The target was the chi subunit of DNA polymerase III from a Xanthomonadales bacterium, possibly just one domain of it: MQVRFYQPETRFADDPQACLLGLVSQCYERGERVAWLVDDSATAALVDRRLWETPADSFIPHQIAGQDDDQACPVLILPSPHAPGARPVVINQRSAAVTTAAERVLELIPGDPSGQQQARQRWRAYQASGIKPELVRL

The starting binder was this nanobody: QVQLVEYGGGSVQAGGYLRLSCVASGSITKIYIMGWYRQAPGKERELVASITSDGSTNYADSVKGRFTISRDNAKNTVYLQMNSLKPEDTAVYYCAAIIRPRGLKKYWGQGTQVTVSS

The two are predicted to dock like this:
Amino acid sequence: MQVRFYQPETRFADDPQACLLGLVSQCYERGERVAWLVDDSATAALVDRRLWETPADSFIPHQIAGQDDDQACPVLILPSPHAPGARPVVINQRSAAVTTAAERVLELIPGDPSGQQQARQRWRAYQASGIKPELVRL
Amino acid sequence: QVQLVEYGGGSVQAGGYLRLSCVASGSITKIYIMGWYRQAPGKERELVASITSDGSTNYADSVKGRFTISRDNAKNTVYLQMNSLKPEDTAVYYCAAIIRPRGLKKYWGQGTQVTVSS
């Protein structure tokens, strides 16, 4: 399992989630199915709305988990406690580290101190499980 | 089967206007987003404008203030009003939509040529 923590650059400083939207667009264009993990329904609704409203590559089919055609959807947004299933790419916006057998895990380093501390805890959790996370600056 | 068909392409002089339409037909449960892409010769396809089912719009910077996207949900139709046309707007314009009959799929039209002469 490959784990990457993305550090937003200055152009993302006001909107760190925008770098995740770009990564999802790249995954969709490569035909890679994505599980987007979030902690709650409110965050799921925000991600869903952002995916509809983002310009250029906004035509990414997505939905929030709980519908009968979830398995057909290229990008599935999963509030806790929904599991990522067998999707090869996992975007983790939950407080806990990913423990499922994904091929790639994409982590975002948030701008606030509390979120940064939680990201460090997830980094250590990956290390404790024998995974070497990678830092990627965007 | 779902099909997107574009109408309204053609030739116009710089400073002119055109109105494109795109009709979605077939077995359609819901159209989440419709919009327009364009591709000039030798260039990659780029988003021009999009509109969601609740009416939120997006525009490429190169067309802001000149182009207006609108939607008729009852007719499953999207429109692109193109004003103050420039030679650099010359391209094939493609309608796109995300539609649910069986899962969410992205659909494309066949394209319509827009030519702007100076």
């Amino acid at each position: 399992m490959q784990v990457r923590f993305y550090q937003p650059e200055t152009r993302f400083a006001d909107d760190p989630q925008a770098c995740l939207l770009g990564l999802v667009s790249q995954c969709y264009e490569r035909g890679e199915r994505v599980a987007w993990l979030v902690d709650d329904s409110a965050t799921a609704a925000l991600v869903d709305r952002r995916l509809w409203e983002t310009p250029a590559d906004s035509f990414i089919p997505h939905q929030i988990a709980g519908q009968d055609d979830d398995q057909a959807c290229p990008v599935l947004i999963l509030p806790s406690p929904h599991a990522p299933g067998a999707r090869p790419v996992v975007i983790n916006q939950r407080s806990a580290a990913v423990t499922t057998a994904a091929e790639r895990v994409l982590e975002l380093i948030p701008g606030d101190p509390s979120g940064q501390q939680q990201a460090r805890q997830r980094w250590r959790a990956y290390q404790a499980s024998g995974i070497k996370p990678e830092l990627v600056r965007l | 089967q779902v099909q997107l068909v574009e109408y309204g392409g053609g030739s116009v002089q710089a400073g002119g206007y055109l109105r494109l339409s795109c009709v979605a037909s077939g077995s359609i449960t819901k159209i989440y987003i419709m919009g327009w892409y364009r591709q000039a010769p030798g260039k990659e396809r780029e988003l021009v404008a999009s509109i969601t089912s609740d009416g939120s719009t997006n525009y490429a910077d190169s067309v802001k203030g000149r182009f207006t996207i609108s939607r008729d949900n009852a007719k499953n139709t999207v429109y692109l009003q193109m004003n103050s046309l420039k030679p650099e707007d010359t391209a094939v314009y493609y309608c796109a939509a995300i539609i649910r009959p069986r899962g969410l799929k992205k659909y494309w039209g066949q394209g319509t040529q827009v030519t702007v002469s100076s």

The target site combined helical residues (Tyr28, Glu29, Trp52, Glu53), strand residues (His62, Gln63) and loop residues (Pro55, Ser58, Phe59, Pro61, Gln67, Asp69, Cys73, Pro74).

Every structure and binding outcome here was computed, not measured. Each candidate carried one or two nanobody swaps and was compared with the parent, the best design up to that point. Residues are numbered sequentially along each chain, not by an antibody scheme.

## Candidate 1: positions 56 and 104

With p.Ser56Thr and p.Leu104Ile, the nanobody was predicted to bind far better. The starting design had no reliable placement on the target. Now Thr56 in CDR2 rested against the target's Glu53, while Ile104 in CDR3 met its Trp52, Pro61 and Cys73. Both new side chains branch near the backbone, which may have steadied the loops, though neither can take the credit alone. This became the parent.

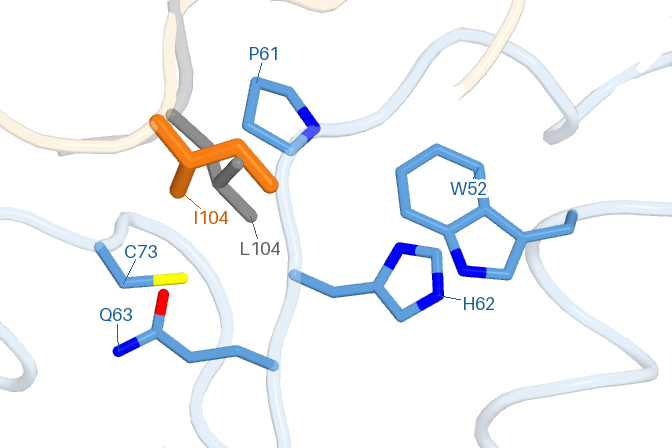
p.Leu104Ile near the target's Trp52, Pro61 and Cys73, with the old side chain gray, the new one orange and target residues blue. Dashes in these pictures mark polar contacts in a single prediction; the text follows the consensus of the predictions, so the two can differ.

## Candidate 2: position 103

Given p.Gly103Arg, the model expected greatly diminished binding. Gly103 in CDR3 had only grazed the target's Asp69 and Ala72, and the variant could not be placed with confidence. Although arginine might seem a natural partner for aspartate, the loop perhaps needed glycine's small size or backbone freedom.

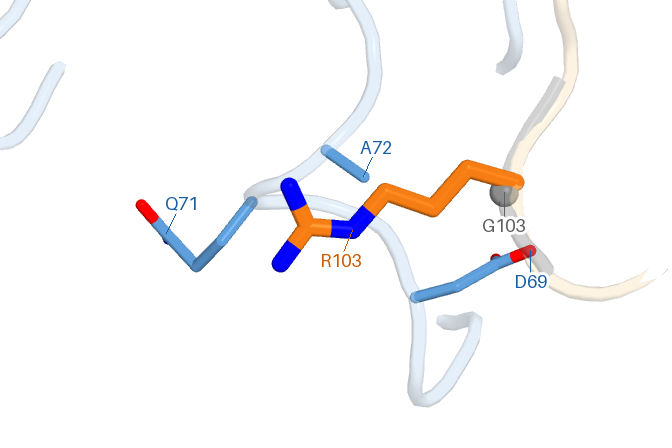
p.Gly103Arg overlaid on the parent's pose, near the target's Asp69 and Ala72.

## Candidate 3: positions 50 and 103

With p.Ser50Asn and p.Gly103Leu, predicted binding weakened sharply. Ser50 in CDR2 had lain against the target's Phe59, with Gly103 skimming Asp69, but no dependable pose remained. Both swaps added bulk, and either could have been responsible.

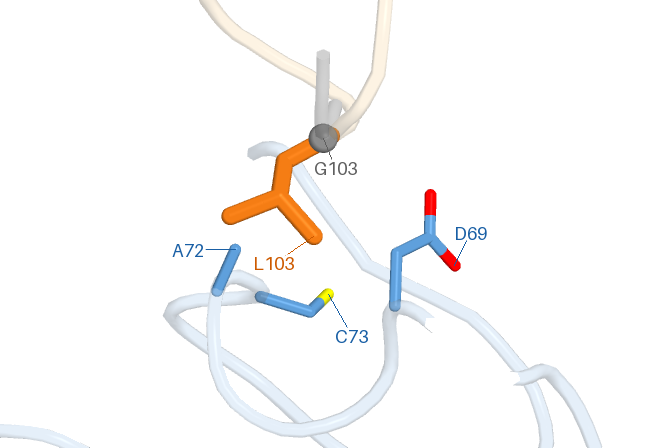
p.Gly103Leu overlaid on the parent's pose, near the target's Asp69, Ala72 and Cys73.

## Candidate 4: positions 58 and 103

Combining p.Asn58His and p.Gly103Arg brought a large loss in predicted affinity. Asn58 in CDR2 had hydrogen-bonded to the backbone of the target's Glu53 and leaned on Pro55. The variant lacked a reliable pose, but Arg103 had done that alone, so little could be learned about histidine.

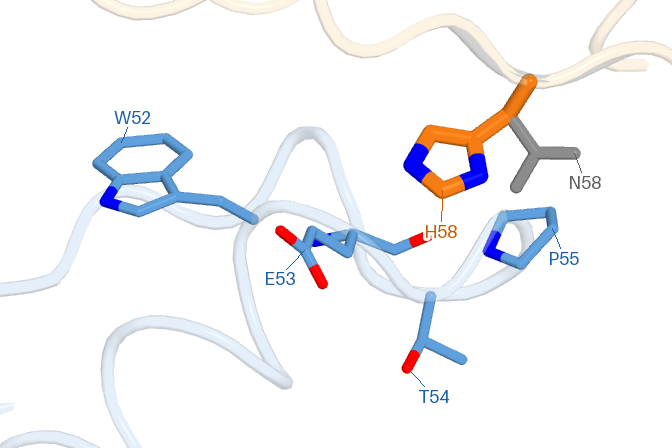
p.Asn58His overlaid on the parent's pose, near the target's Glu53 and Pro55.

## Candidate 5: position 50

The model said p.Ser50Glu greatly weakened the interface. Serine's contact with the target's Phe59 gave way to an uncertain placement. Glutamate is costly to bury, and its negative charge probably sat poorly between that aromatic ring and the target's nearby Glu53.

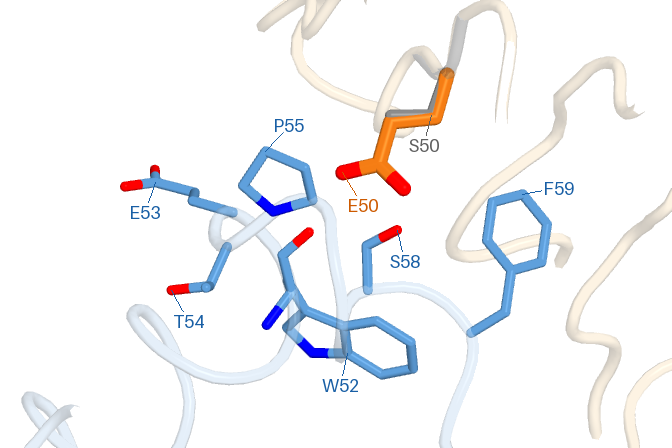
p.Ser50Glu overlaid on the parent's pose, near the target's Glu53, Ser58 and Phe59.

## Candidate 6: positions 96 and 105

Carrying p.Ala96Trp and p.Lys105Ser in CDR3, the binder was predicted to be far looser than the parent. Ala96 had touched the target's Phe59, while Lys105 only brushed Pro61. No convincing pose emerged. Crowding by tryptophan seemed the likelier cause, though the swaps were not separated.

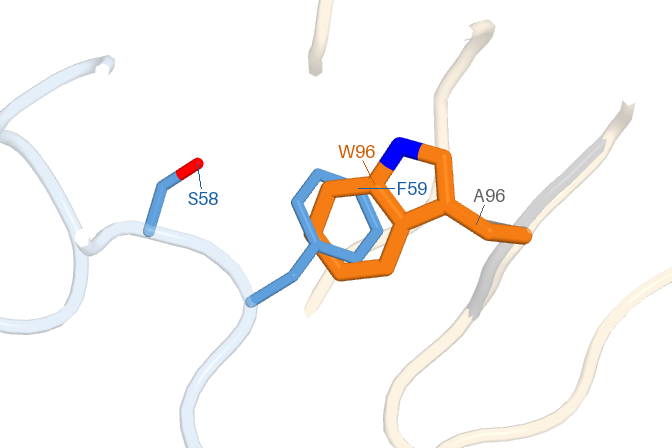
p.Ala96Trp overlaid on the parent's pose, near the target's Ser58 and Phe59.

## Candidate 7: positions 35 and 100

With p.Gly35Lys and p.Arg100Leu, the nanobody was expected to bind far worse. Arg100 in CDR3 had formed a salt bridge with the target's Asp69 and hydrogen bonds to Gln63 and Gln67, which leucine's side chain cannot make. Lysine also added length and charge where Gly35 in CDR1 had just reached the target's Phe59. Either change could explain the lack of a settled pose.

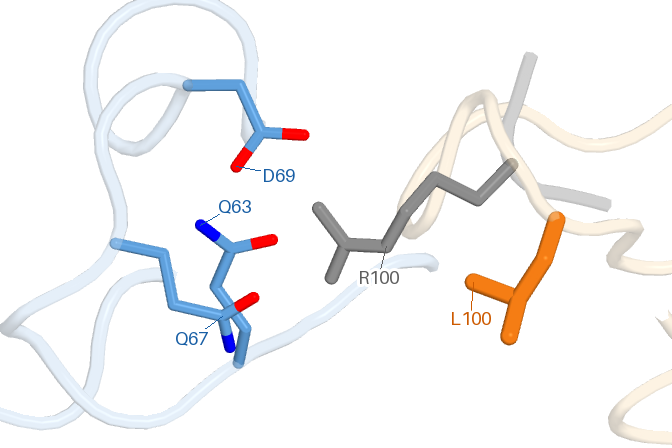
p.Arg100Leu overlaid on the parent's pose, near the target's Gln63, Gln67 and Asp69.

## Candidate 8: positions 50 and 104

Given p.Ser50Pro and p.Ile104Leu, the model expected diminished binding. Pro50 kept the contact with the target's Phe59 and added Ser58. Leu104 still met the target's Trp52 and Pro61, but traded Cys73 for His62 and Gln63. The binder's Asn58 lost its hydrogen bond to the target's Glu53 backbone, suggesting that one or both swaps had shifted the fit.

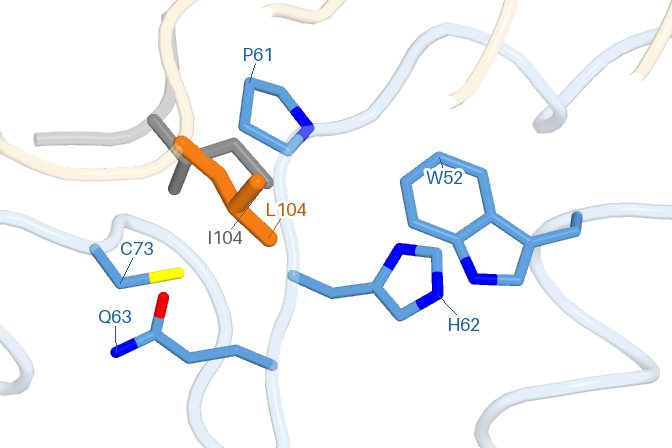
p.Ile104Leu among the target's Trp52, Pro61, His62, Gln63 and Cys73.

## Candidate 9: positions 50 and 100

With p.Ser50Leu and p.Arg100Asn, predicted binding fell steeply. The pose became uncertain, so leucine's fit in serine's place beside the target's Phe59 could not be judged. Asparagine is polar but short and neutral, unable to replace arginine's salt bridge to the target's Asp69. Both swaps remained suspects.

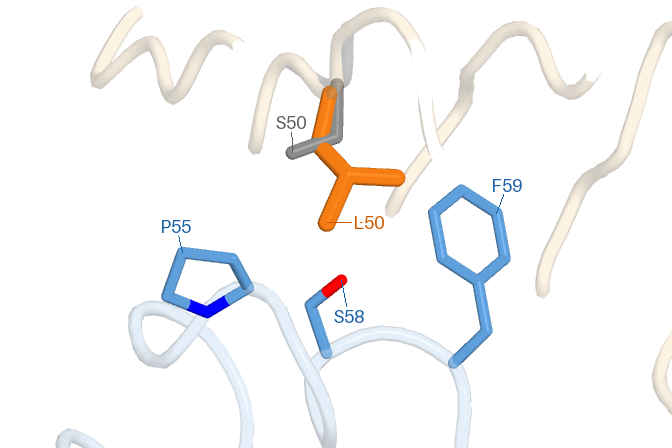
p.Ser50Leu overlaid on the parent's pose, near the target's Pro55, Ser58 and Phe59.

## Candidate 10: position 33

The p.Ile33Leu variant showed a large loss in computed affinity. Ile33 in CDR1 had nestled against the target's Trp52, Ser58 and Phe59, whereas the leucine version found no reliable placement. These side chains share size and hydrophobicity, so the position of the branch probably mattered.

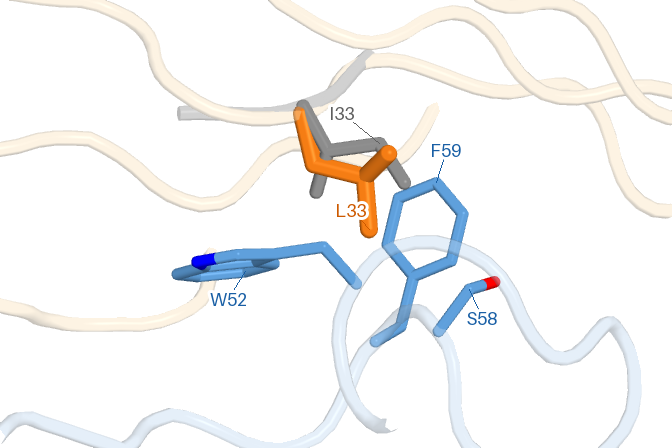
p.Ile33Leu overlaid on the parent's pose, near the target's Trp52, Ser58 and Phe59.

## Candidate 11: positions 100 and 104

According to the model, p.Arg100Ala with p.Ile104Asn severely weakened the interface. Alanine removed the charged group that had engaged the target's Gln63, Gln67 and Asp69. Asparagine put a polar amide where isoleucine had covered the target's Trp52, Pro61 and Cys73. Either or both may have cost the design its well-defined pose.

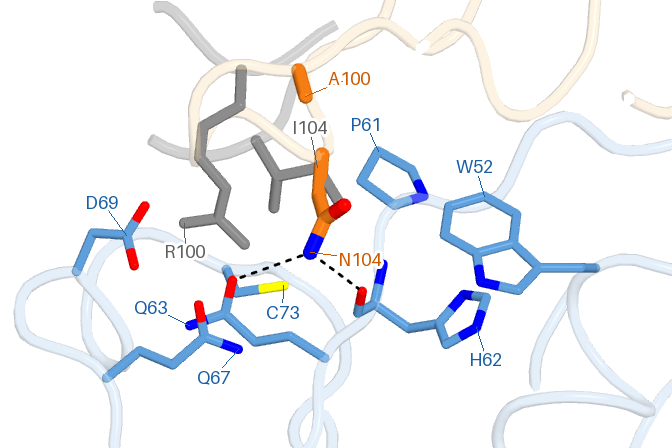
p.Ile104Asn and p.Arg100Ala with the target's Trp52, Pro61, Gln63, Gln67, Asp69 and Cys73.

## Candidate 12: positions 32 and 50

Carrying p.Tyr32Glu and p.Ser50His, the binder was predicted to be looser than the parent. Position 32 in CDR1 still touched the target's Trp52, and position 50 its Phe59. However, the binder's Leu47 lost contact with Phe59, and its Ile104 with Trp52. Losing tyrosine's ring or accommodating histidine may have disturbed the surrounding packing.

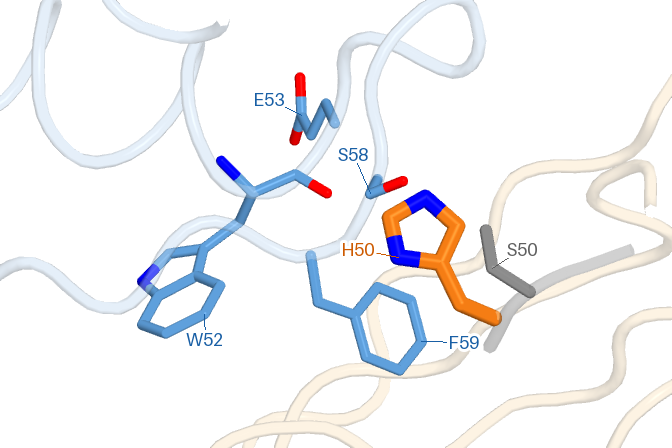
p.Ser50His near the target's Trp52, Glu53, Ser58 and Phe59.

## Candidate 13: position 106

With p.Lys106Arg, the nanobody was predicted to bind better. Lys106 in CDR3 had contacted only the target's Phe59. Arginine also reached Tyr28 and Pro61, formed a salt bridge with Glu29 and hydrogen-bonded to the Phe59 backbone. Its flat, charged tip can both lie against rings and donate hydrogen bonds, which likely explained the gain. This became the parent.

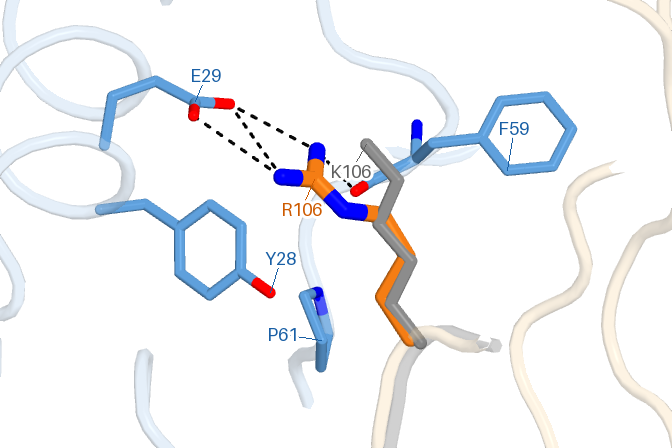
p.Lys106Arg with the target's Tyr28, Glu29, Phe59 and Pro61.

## Candidate 14: positions 32 and 98

Given p.Tyr32Asn and p.Ile98Leu, the model expected much poorer binding. Asn32 still met the target's Trp52, and Leu98 in CDR3 retained isoleucine's partners, Trp52, Phe59 and Pro61. Elsewhere, the binder's Ile33 parted from the target's Ser58, and its Thr56 from Glu53. The missing ring or the relocated branch may have nudged the binder aside.

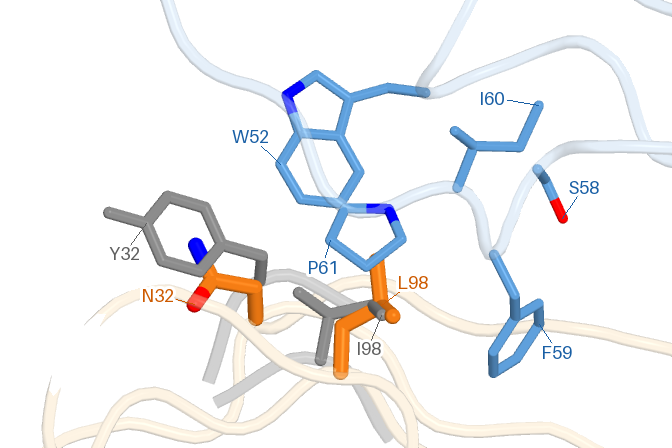
p.Ile98Leu and p.Tyr32Asn near the target's Trp52, Phe59 and Pro61.

## Candidate 15: positions 98 and 101

With p.Ile98Val and p.Pro101His, predicted binding improved greatly. Val98 kept the same target partners, Trp52, Phe59 and Pro61, while neither proline nor histidine at CDR3 position 101 made a lasting contact. The binder's Arg106 even lost its hydrogen bond to the Phe59 backbone. The contacts did not explain the gain, and neither swap was tested alone. Both were kept.

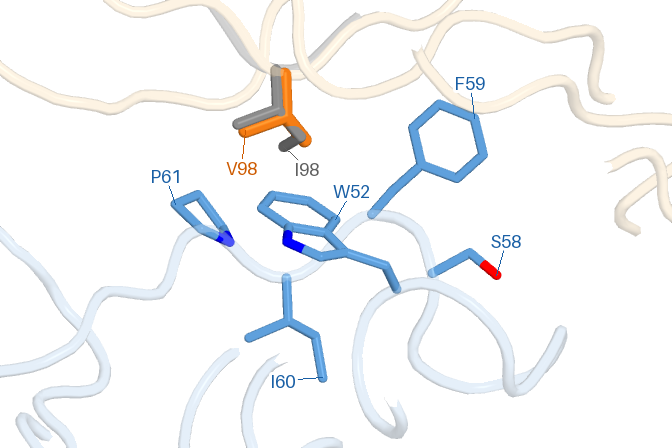
p.Ile98Val near the target's Trp52, Phe59 and Pro61.

## What the predictions favored

Candidate 15 was the best design overall, with a confidently modelled interface and far better predicted binding than the start. It carried p.Ser56Thr, p.Ile98Val, p.Pro101His, p.Leu104Ile and p.Lys106Arg: QVQLVEYGGGSVQAGGYLRLSCVASGSITKIYIMGWYRQAPGKERELVASITSDGTTNYADSVKGRFTISRDNAKNTVYLQMNSLKPEDTAVYYCAAVIRHRGIKRYWGQGTQVTVSS

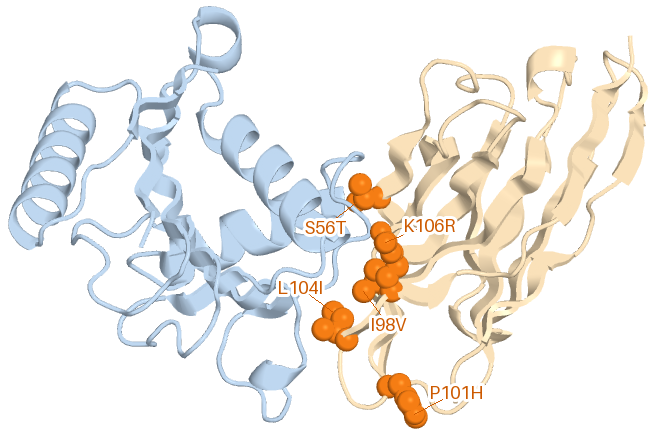
The final complex, with the target pale blue, the binder pale orange and side chains that differ from the start as orange spheres.

The predictions favored close, largely hydrophobic coverage of the target's Trp52, Phe59 and Pro61. The binder supplied it through the branched side chains of Ile33, Val98 and Ile104, with the Tyr32 ring against Trp52. Framework Tyr37 and the small Ser50 and Ala96 surrounded Phe59.

Around that core, the favored design met acidic residues with arginines. The binder's Arg106 paired with the target's Glu29, while Arg100 paired with Asp69 and hydrogen-bonded to Gln63. The binder's Gly103 backbone also bonded to Asp69, and its Asn58 to the Glu53 backbone, with Asn58 and framework Leu47 covering the target's Pro55.

The clearest swaps to avoid, each tested alone, were leucine at binder position 33, glutamate at 50 and arginine at 103. Replacing Tyr32 or Arg100, or enlarging Gly35 or Ala96, also accompanied weaker predicted binding, but only in paired swaps, so those warnings are less certain.